User: The target is the Tse2 ADP-ribosyltransferase toxin domain-containing protein from Pseudomonadota.

Target sequence: MDNEIVQFKSLVELREYIIQFDGYRARPTQAGEHPTLYREGDTCNSNTSGVRHRDYFFDVDGAWVLPHNQKGLSFSGTWKHLSGVYKMFSRGTERYPDVHWVLSKADLPKGLKFEPDMSKSSKAKGHYFLTVTERMHVSQLRQKLLWIADRMQKISPDGDLV

Starting minibinder sequence: MSREEIEKILREIRENLDAIEKGEKLLKEDMEQLKRDFDELVREISKNPSPEKAKELIKDYRGKVGLYQDKKNNVKLFYELVMQKLETLEKNL

In silico complex, binder last:
């Protein structure tokens, strides 16, 4: 592949890039961060094996992740939601966030599913959870999240945004 | 609703009640540890660390409080499951 890096110089360019796809699930990250796993020992993002505790429904012993259709990694499926999250992540940082994404119809590992956020909050519009649909060990979930991360597309800021 | 379906839901409710009991016990232990960790934070700040070190200590403690909140919210999910399964039984008898 000869397009090793896809970049944008403004939120307008990011919008034009992402809306050309018919259905997407997009996730901003701080620059250089892994798209689906957190660093072990991160005190601000408490996790087991990279799986953040507040993203999933863990059993009481913390070894198993239980199915819940409103718990999972957050993704944006609309420009309004994506741009809002992107702006939030951009506050107070020296480097602008990356955006990772897949098509809404992308293949997923067995036991994972995108579910729309069904809460009545205005912030739920265009918000999706990458949920688990069956009980699995946290190490299994880690491997499935790695599988997805390896297949996500990435678009990165090209210097300072205007 | 079949007898088998009813028995399955009842078993699931019992399992979730057991998870609640265990989770509540662990939360009590975690709160005791959180208080001890606060006492340690107070002792470390009493040594007059640099502003940068003090901010790091406070940030680390905020993480521990946040973890406790996440665990407490996780136990709440078991309560929600019990209520949902009871509603399912009530509606389908």
């Amino acid at each position: 592949m000869d397009n090793e890096i896809v970049q944008f110089k403004s939120l307008v360019e990011l919008r034009e890039y992402i809306i050309q796809f018919d259905g997407y699930r997009a996730r901003p990250t701080q620059a250089g961060e892994h798209p689906t796993l957190y660093r072990e020992g991160d005190t601000c993002n408490s996790n087991t094996s990279g799986v953040r505790h507040r993203d999933y429904f863990f059993d009481v012993d913390g070894a198993w992740v239980l199915p819940h259709n409103q718990k999972g990694l957050s993704f944006s499926g609309t420009w309004k939601h994506l741009s809002g999250v992107y702006k939030m992540f951009s506050r107070g940082t020296e480097r602008y966030p990356d955006v990772h994404w897949v098509l809404s119809k992308a293949d997923l590992p067995k036991g994972l599913k995108f579910e729309p956020d069904m809460s009545k909050s205005s912030k739920a519009k265009g918000h999706y959870f990458l949920t688990v649909t069956e009980r699995m060990h946290v190490s299994q979930l880690r491997q499935k999240l790695l599988w997805i991360a390896d297949r996500m597309q990435k678009i990165s800021p090209d210097g300072d945004l205007v | 609703m079949s007898r088998e379906e009813i028995e399955k839901i009842l078993r699931e409710i019992r399992e979730n009640l057991d998870a609640i009991e265990k989770g509540e016990k662990l939360l009590k232990e975690d709160m005791e540890q959180l208080k001890r960790d606060f006492d340690e934070l107070v002792r470390e700040i009493s040594k007059n660390p640099s502003p940068e070190k003090a901010k790091e200590l406070i940030k680390d403690y905020r993480g521990k409080v946040g973890l406790y909140q996440d665990k407490k919210n996780n136990v709440k999910l078991f309560y929600e499951l019990v209520m949902q399964k009871l509603e399912t039984l009530e509606k389908n008898l």

Model: All structures and binding outcomes here are computed predictions, not measurements.

User: What does D70E+L81F do to the binder?

Model: On binder helix 2, D70 forms a salt bridge with target R54, and L81 rests against target F57. The design underperforms badly in silico and has no reliable binding pose. Either larger side chain may fit poorly, but their effects cannot be separated.

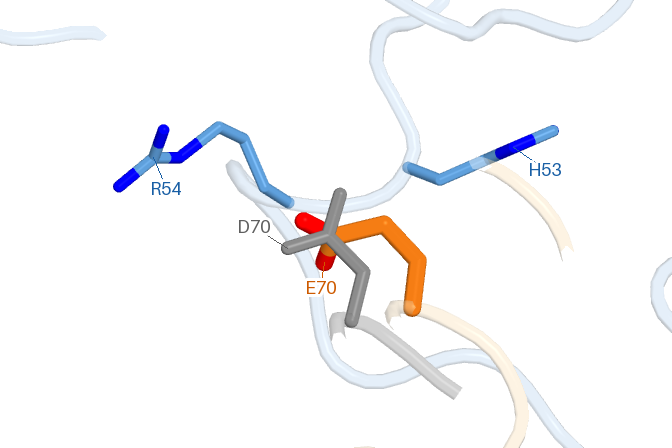
D70E is shown with the old side chain in gray, the new one in orange, and target H53 and R54 in blue. Dashes in these pictures mark polar contacts in a single prediction; a bond that most other predictions lack is treated as absent in the text.

User: What about K22M+N74Y?

Model: K22, on helix 1, touches target V60 and pairs with target D61. N74, on helix 2, lies against target F57 and F58 and hydrogen-bonds to the F58 backbone. The pair is predicted to be severely damaging. No dependable pose emerges, perhaps because methionine loses the charge pair or tyrosine is too large for the site.

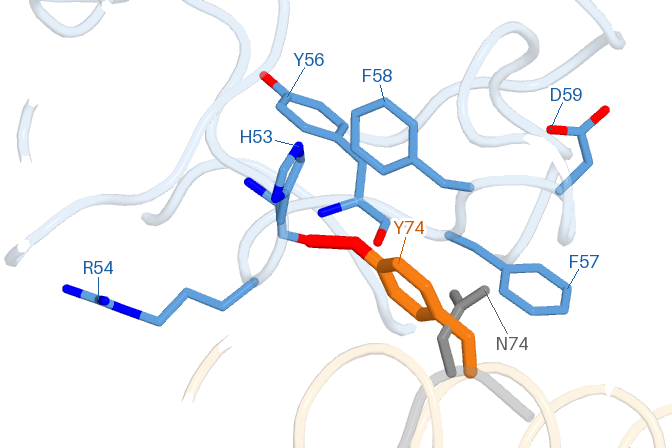
N74Y is shown beside target Y56, F57, F58 and D59.

User: And N74H+L81F?

Model: Both original residues touch target F57, and N74 also bonds to the target backbone. This design falls far below the parent sequence in silico, with no clear placement on the target. The new rings may crowd the surface around F57.

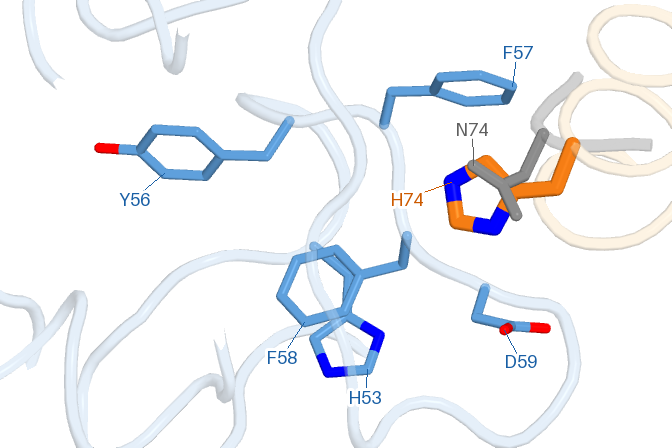
N74H appears with target Y56, F57, F58 and D59.

User: How does I6V fare?

Model: I6 sits on helix 1 without lasting target contact. The mutation is predicted to be tolerated but brings no gain, so it is not kept. Valine also stays off the target, and binder L67 loses its contact with target H53 at no apparent cost.

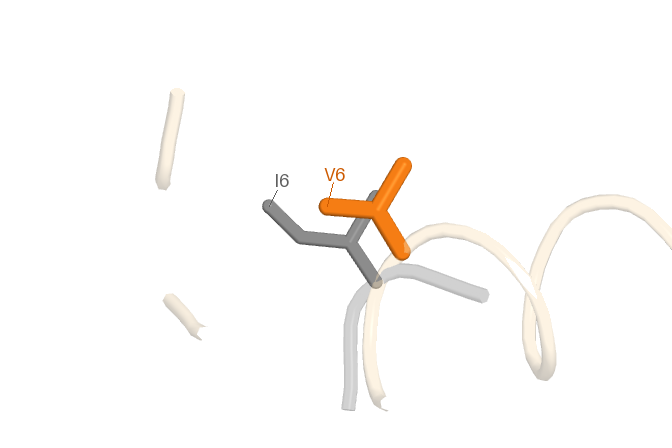
I6V is shown with no target residue close enough to draw.

User: What happens with D70N+L77V?

Model: D70 pairs with target R54, while L77, further along helix 2, touches target F57 and K71. The design performs about the same in silico, and the parent sequence stays. N70 now leans on target H53 without the salt bridge, and V77 reaches only F57. This suggests that neither the charge at 70 nor the K71 contact is essential.

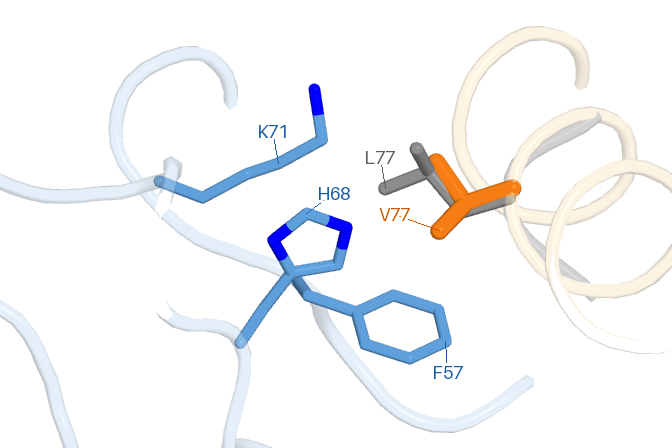
L77V is shown with target F57, H68 and K71.

User: What about A19L+K22R?

Model: On helix 1, A19 grazes target V60, and K22 contacts target V60 and D61. Together the mutations are predicted to be highly damaging, leaving the pose uncertain. Arginine preserves the charge, so added bulk or altered shape at either position is a likelier cause.

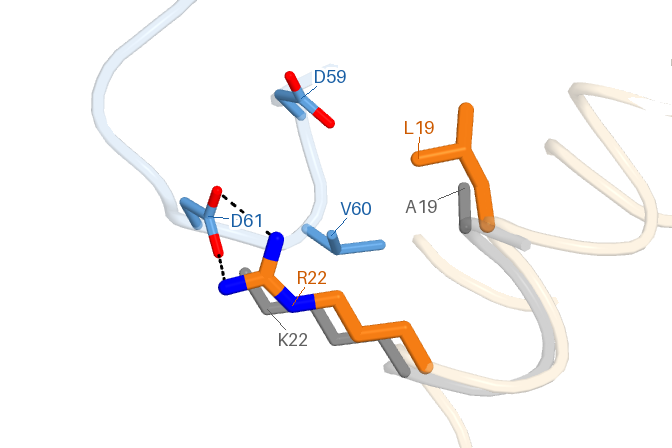
K22R and A19L appear beside target D59, V60 and D61.

User: And K8R+P49S+Q69E?

Model: K8 on helix 1, P49 in a loop and Q69 on helix 2 all lack stable target contacts. The combination is predicted to be neutral and is not carried forward. The replacements stay clear of the target too, which probably explains this, although binder L67 again loses touch with target H53.

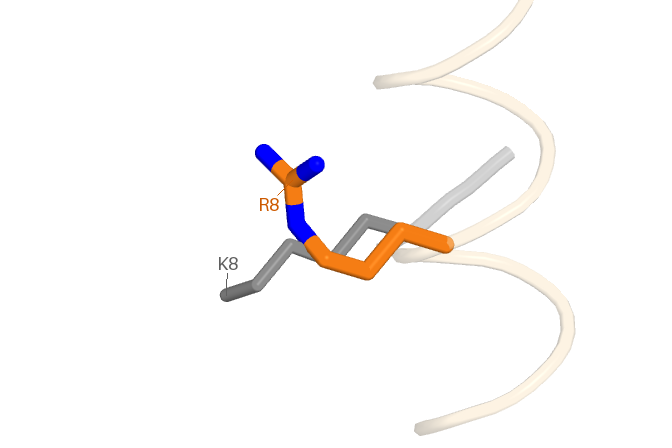
K8R is shown with no target residue within drawing range.

User: What does K8R do alone?

Model: K8 lies outside the interface. The design matches the parent sequence in silico and does not replace it. Arginine keeps the positive charge and likewise finds no steady partner on the target.

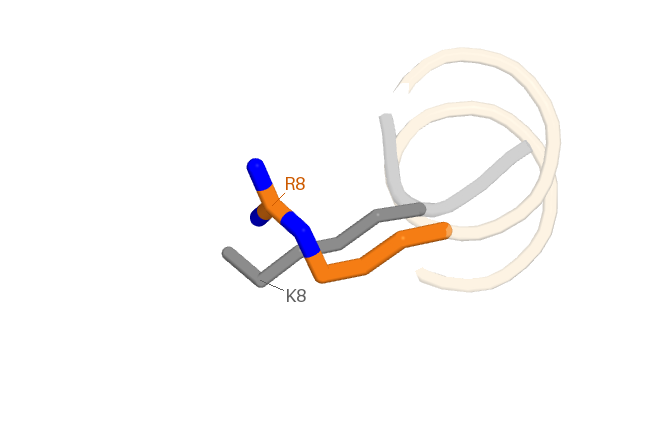
The close-up shows K8R without any nearby target residue.

User: How about L67R+F78Y?

Model: On helix 2, L67 touches target S46 and H53, and F78 sits against target F57, V60 and L66. The pair is predicted to be advantageous, and this design becomes the parent sequence. R67 retains the S46 contact. Y78 still meets F57 and V60, loses L66, and adds a hydrogen bond to the target's F58 backbone. Tyrosine plausibly helps by giving an aromatic contact a polar anchor, but neither mutation is tested alone.

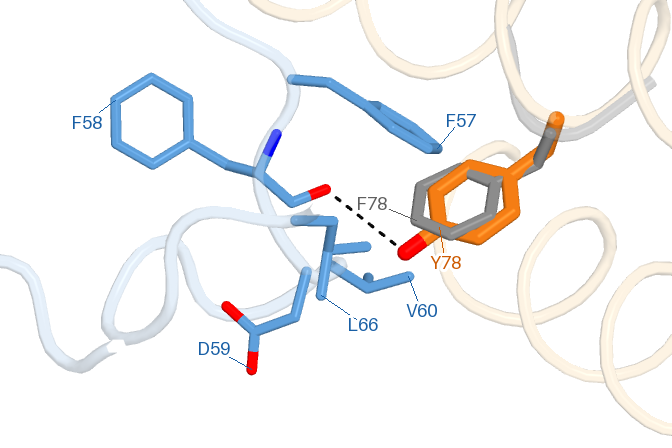
F78Y is shown among target F57, F58, V60 and L66.

User: What does G66I do?

Model: Binder G66, on helix 2, has no side chain and no steady target contact. The design outperforms the parent sequence in silico, so G66I is carried forward. Isoleucine brushes target T43, C44 and R54, and binder D70 regains the salt bridge to R54 seen in the starting design. The side chain may fill a gap at the edge of the interface, and replacing flexible glycine may also steady the helix.

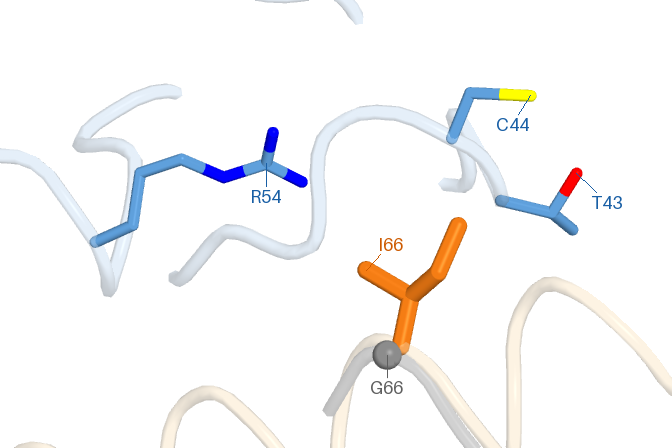
G66I appears with target T43, C44 and R54.

User: And A19L+D70E?

Model: A19 lightly touches target V60, while D70 now lies against target H53 and R54 and forms the salt bridge. The design underperforms by a wide margin in silico, without a trustworthy pose. Glutamate keeps the charge, so its extra length or the bulk of leucine may be responsible.

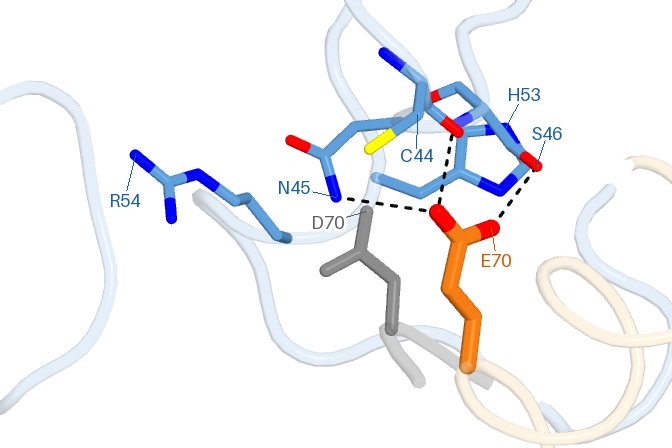
D70E is shown near target C44, S46, H53 and R54.

User: What about D70N+N74H?

Model: D70 contacts target H53 and R54, and N74 hydrogen-bonds to the backbone of target F58. The predicted damage is large, and the binder has no well-defined position. Since D70N is tolerated in an earlier background, N74H is the stronger suspect: its ring may not reproduce the bonding geometry of asparagine's amide.

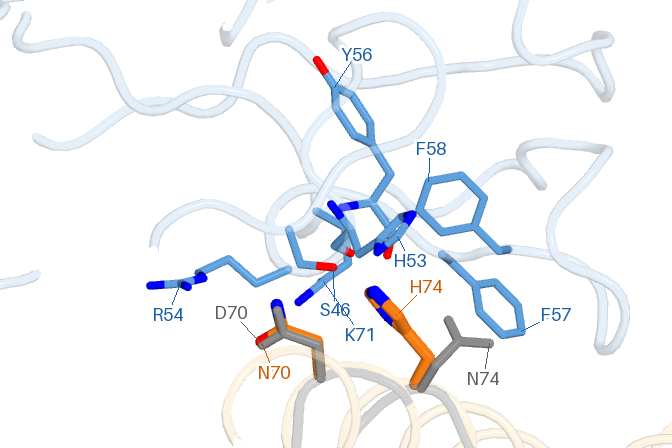
N74H and D70N are laid onto the parent's pose, beside target H53, R54, F57 and F58.

User: How does K8R+L81I+L93I fare?

Model: L81 touches target F57, whereas K8 and the terminal loop residue L93 make no lasting target contact. This design outperforms the parent sequence in silico, and all three mutations are kept. I81 still meets F57, while R8 and I93 remain off the target, so the contacts do not explain the gain. Isoleucine may fit the ring better, but L81I is not isolated.

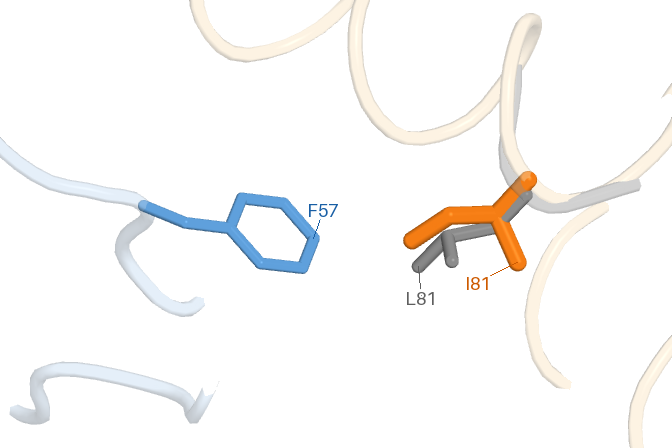
L81I is shown next to target F57.

User: What happens with D70M?

Model: D70 rests against target H53 and pairs with target R54. This single mutation is predicted to be severely damaging, with no reliable pose. Given that neutral asparagine is tolerated earlier, charge loss alone seems an insufficient reason. A long, hydrophobic side chain probably suits this polar site poorly.

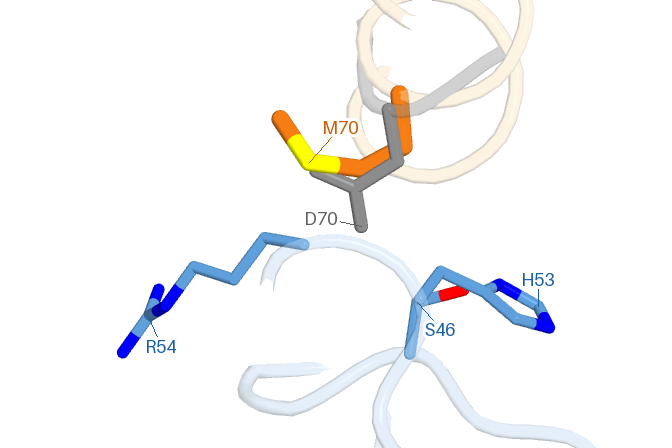
D70M appears with target S46, H53 and R54.

User: And D60N+R67Q+N74Y?

Model: Binder D60, on helix 2, grazes target T43. R67 touches target S46 and H53 and by now hydrogen-bonds to H53, while N74 bonds to the target's F58 backbone. In silico, the design greatly underperforms and cannot be placed with confidence. N74Y again accompanies a steep drop, though losing the R67 contacts could contribute.

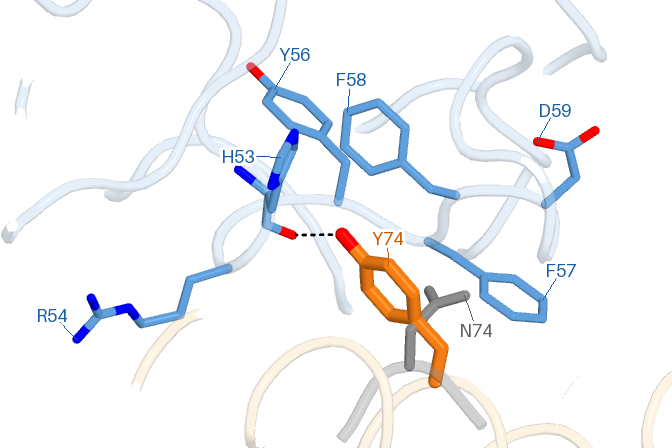
N74Y is shown with target Y56, F57, F58 and D59.

User: What about K22I+D70E+Y78I?

Model: K22 and D70 form salt bridges with target D61 and R54, respectively. Y78 touches target F57 and V60 and bonds to the F58 backbone. The combination is predicted to be very damaging, and its pose is unresolved. Isoleucine can supply neither lysine's charge nor tyrosine's hydroxyl, and glutamate may be too long, so any of the three could matter.

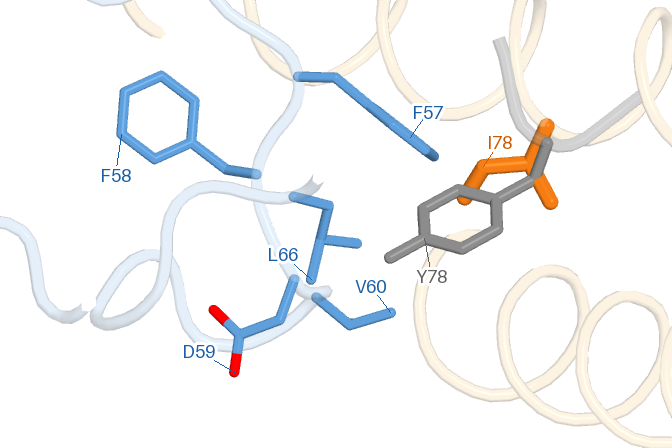
Y78I is laid onto the parent's pose, among target F57, F58, V60 and L66.

User: How does K22Y+G23L+N74V do?

Model: K22 contacts target V60 and D61, its helix 1 neighbour G23 skims V60, and N74 bonds to target F58. The design underperforms heavily in silico, with no convincing pose. Valine's side chain cannot hydrogen-bond, and the larger helix 1 residues may crowd V60.

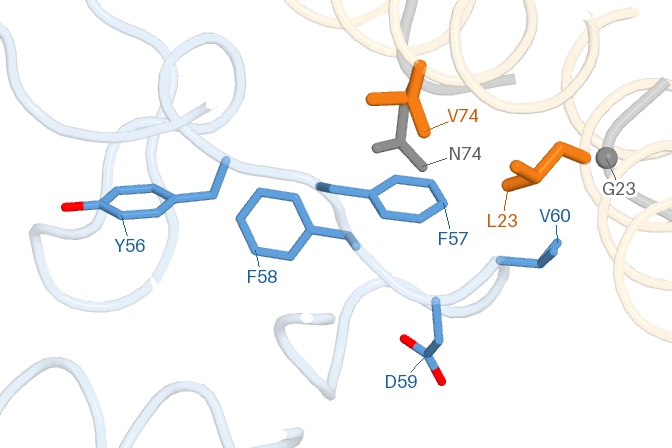
N74V and G23L are laid onto the parent's pose, near target F57, F58, D59 and V60.

User: Which design is best overall, and what does this target want from a binder?

Model: The best carries K8R+G66I+L67R+F78Y+L81I+L93I. It far outperforms the starting design in silico and has a confidently predicted interface.

Final sequence: MSREEIERILREIRENLDAIEKGEKLLKEDMEQLKRDFDELVREISKNPSPEKAKELIKDYRGKVIRYQDKKNNVKLYYEIVMQKLETLEKNI

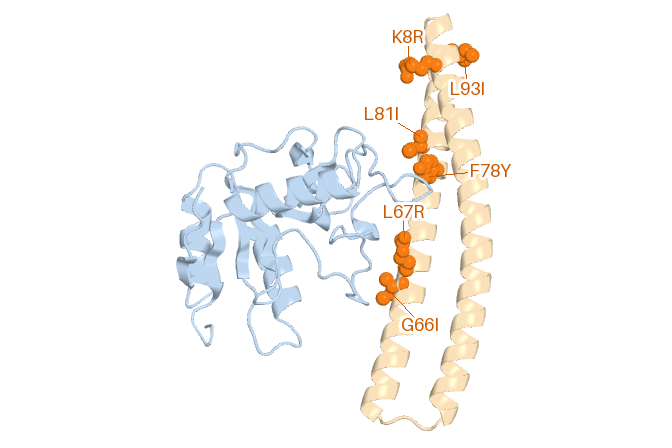
The final complex is shown with the target in pale blue, the binder in pale orange, and side chains that differ from the start as orange spheres.

The predictions favor a binder that lays helix 2 along a surface made mostly of target loops. Binder L77, Y78 and I81 give target F57 a hydrophobic surround, while N74 and Y78 hydrogen-bond to the adjacent F58 backbone. Asparagine appears especially well suited at 74: every design with tyrosine, histidine or valine there does far worse, although each carries other mutations.

Near target H53 and R54, the predictions favor a short polar residue at binder position 70, aspartate or possibly asparagine. Beside it, the best design has R67 bonding to target H53 and the hydrophobic I66 against target C44. On helix 1, K22 offers a nonpolar stem to target V60 and a positive tip to target D61.

The clearest mutation to avoid is D70M. Designs that replace K22, enlarge A19 or G23, or carry D70E, Y78I or L81F are also disfavored, as is the one containing D60N and R67Q, but this evidence comes only from combinations. The mutations tried away from the interface are predicted to be tolerated.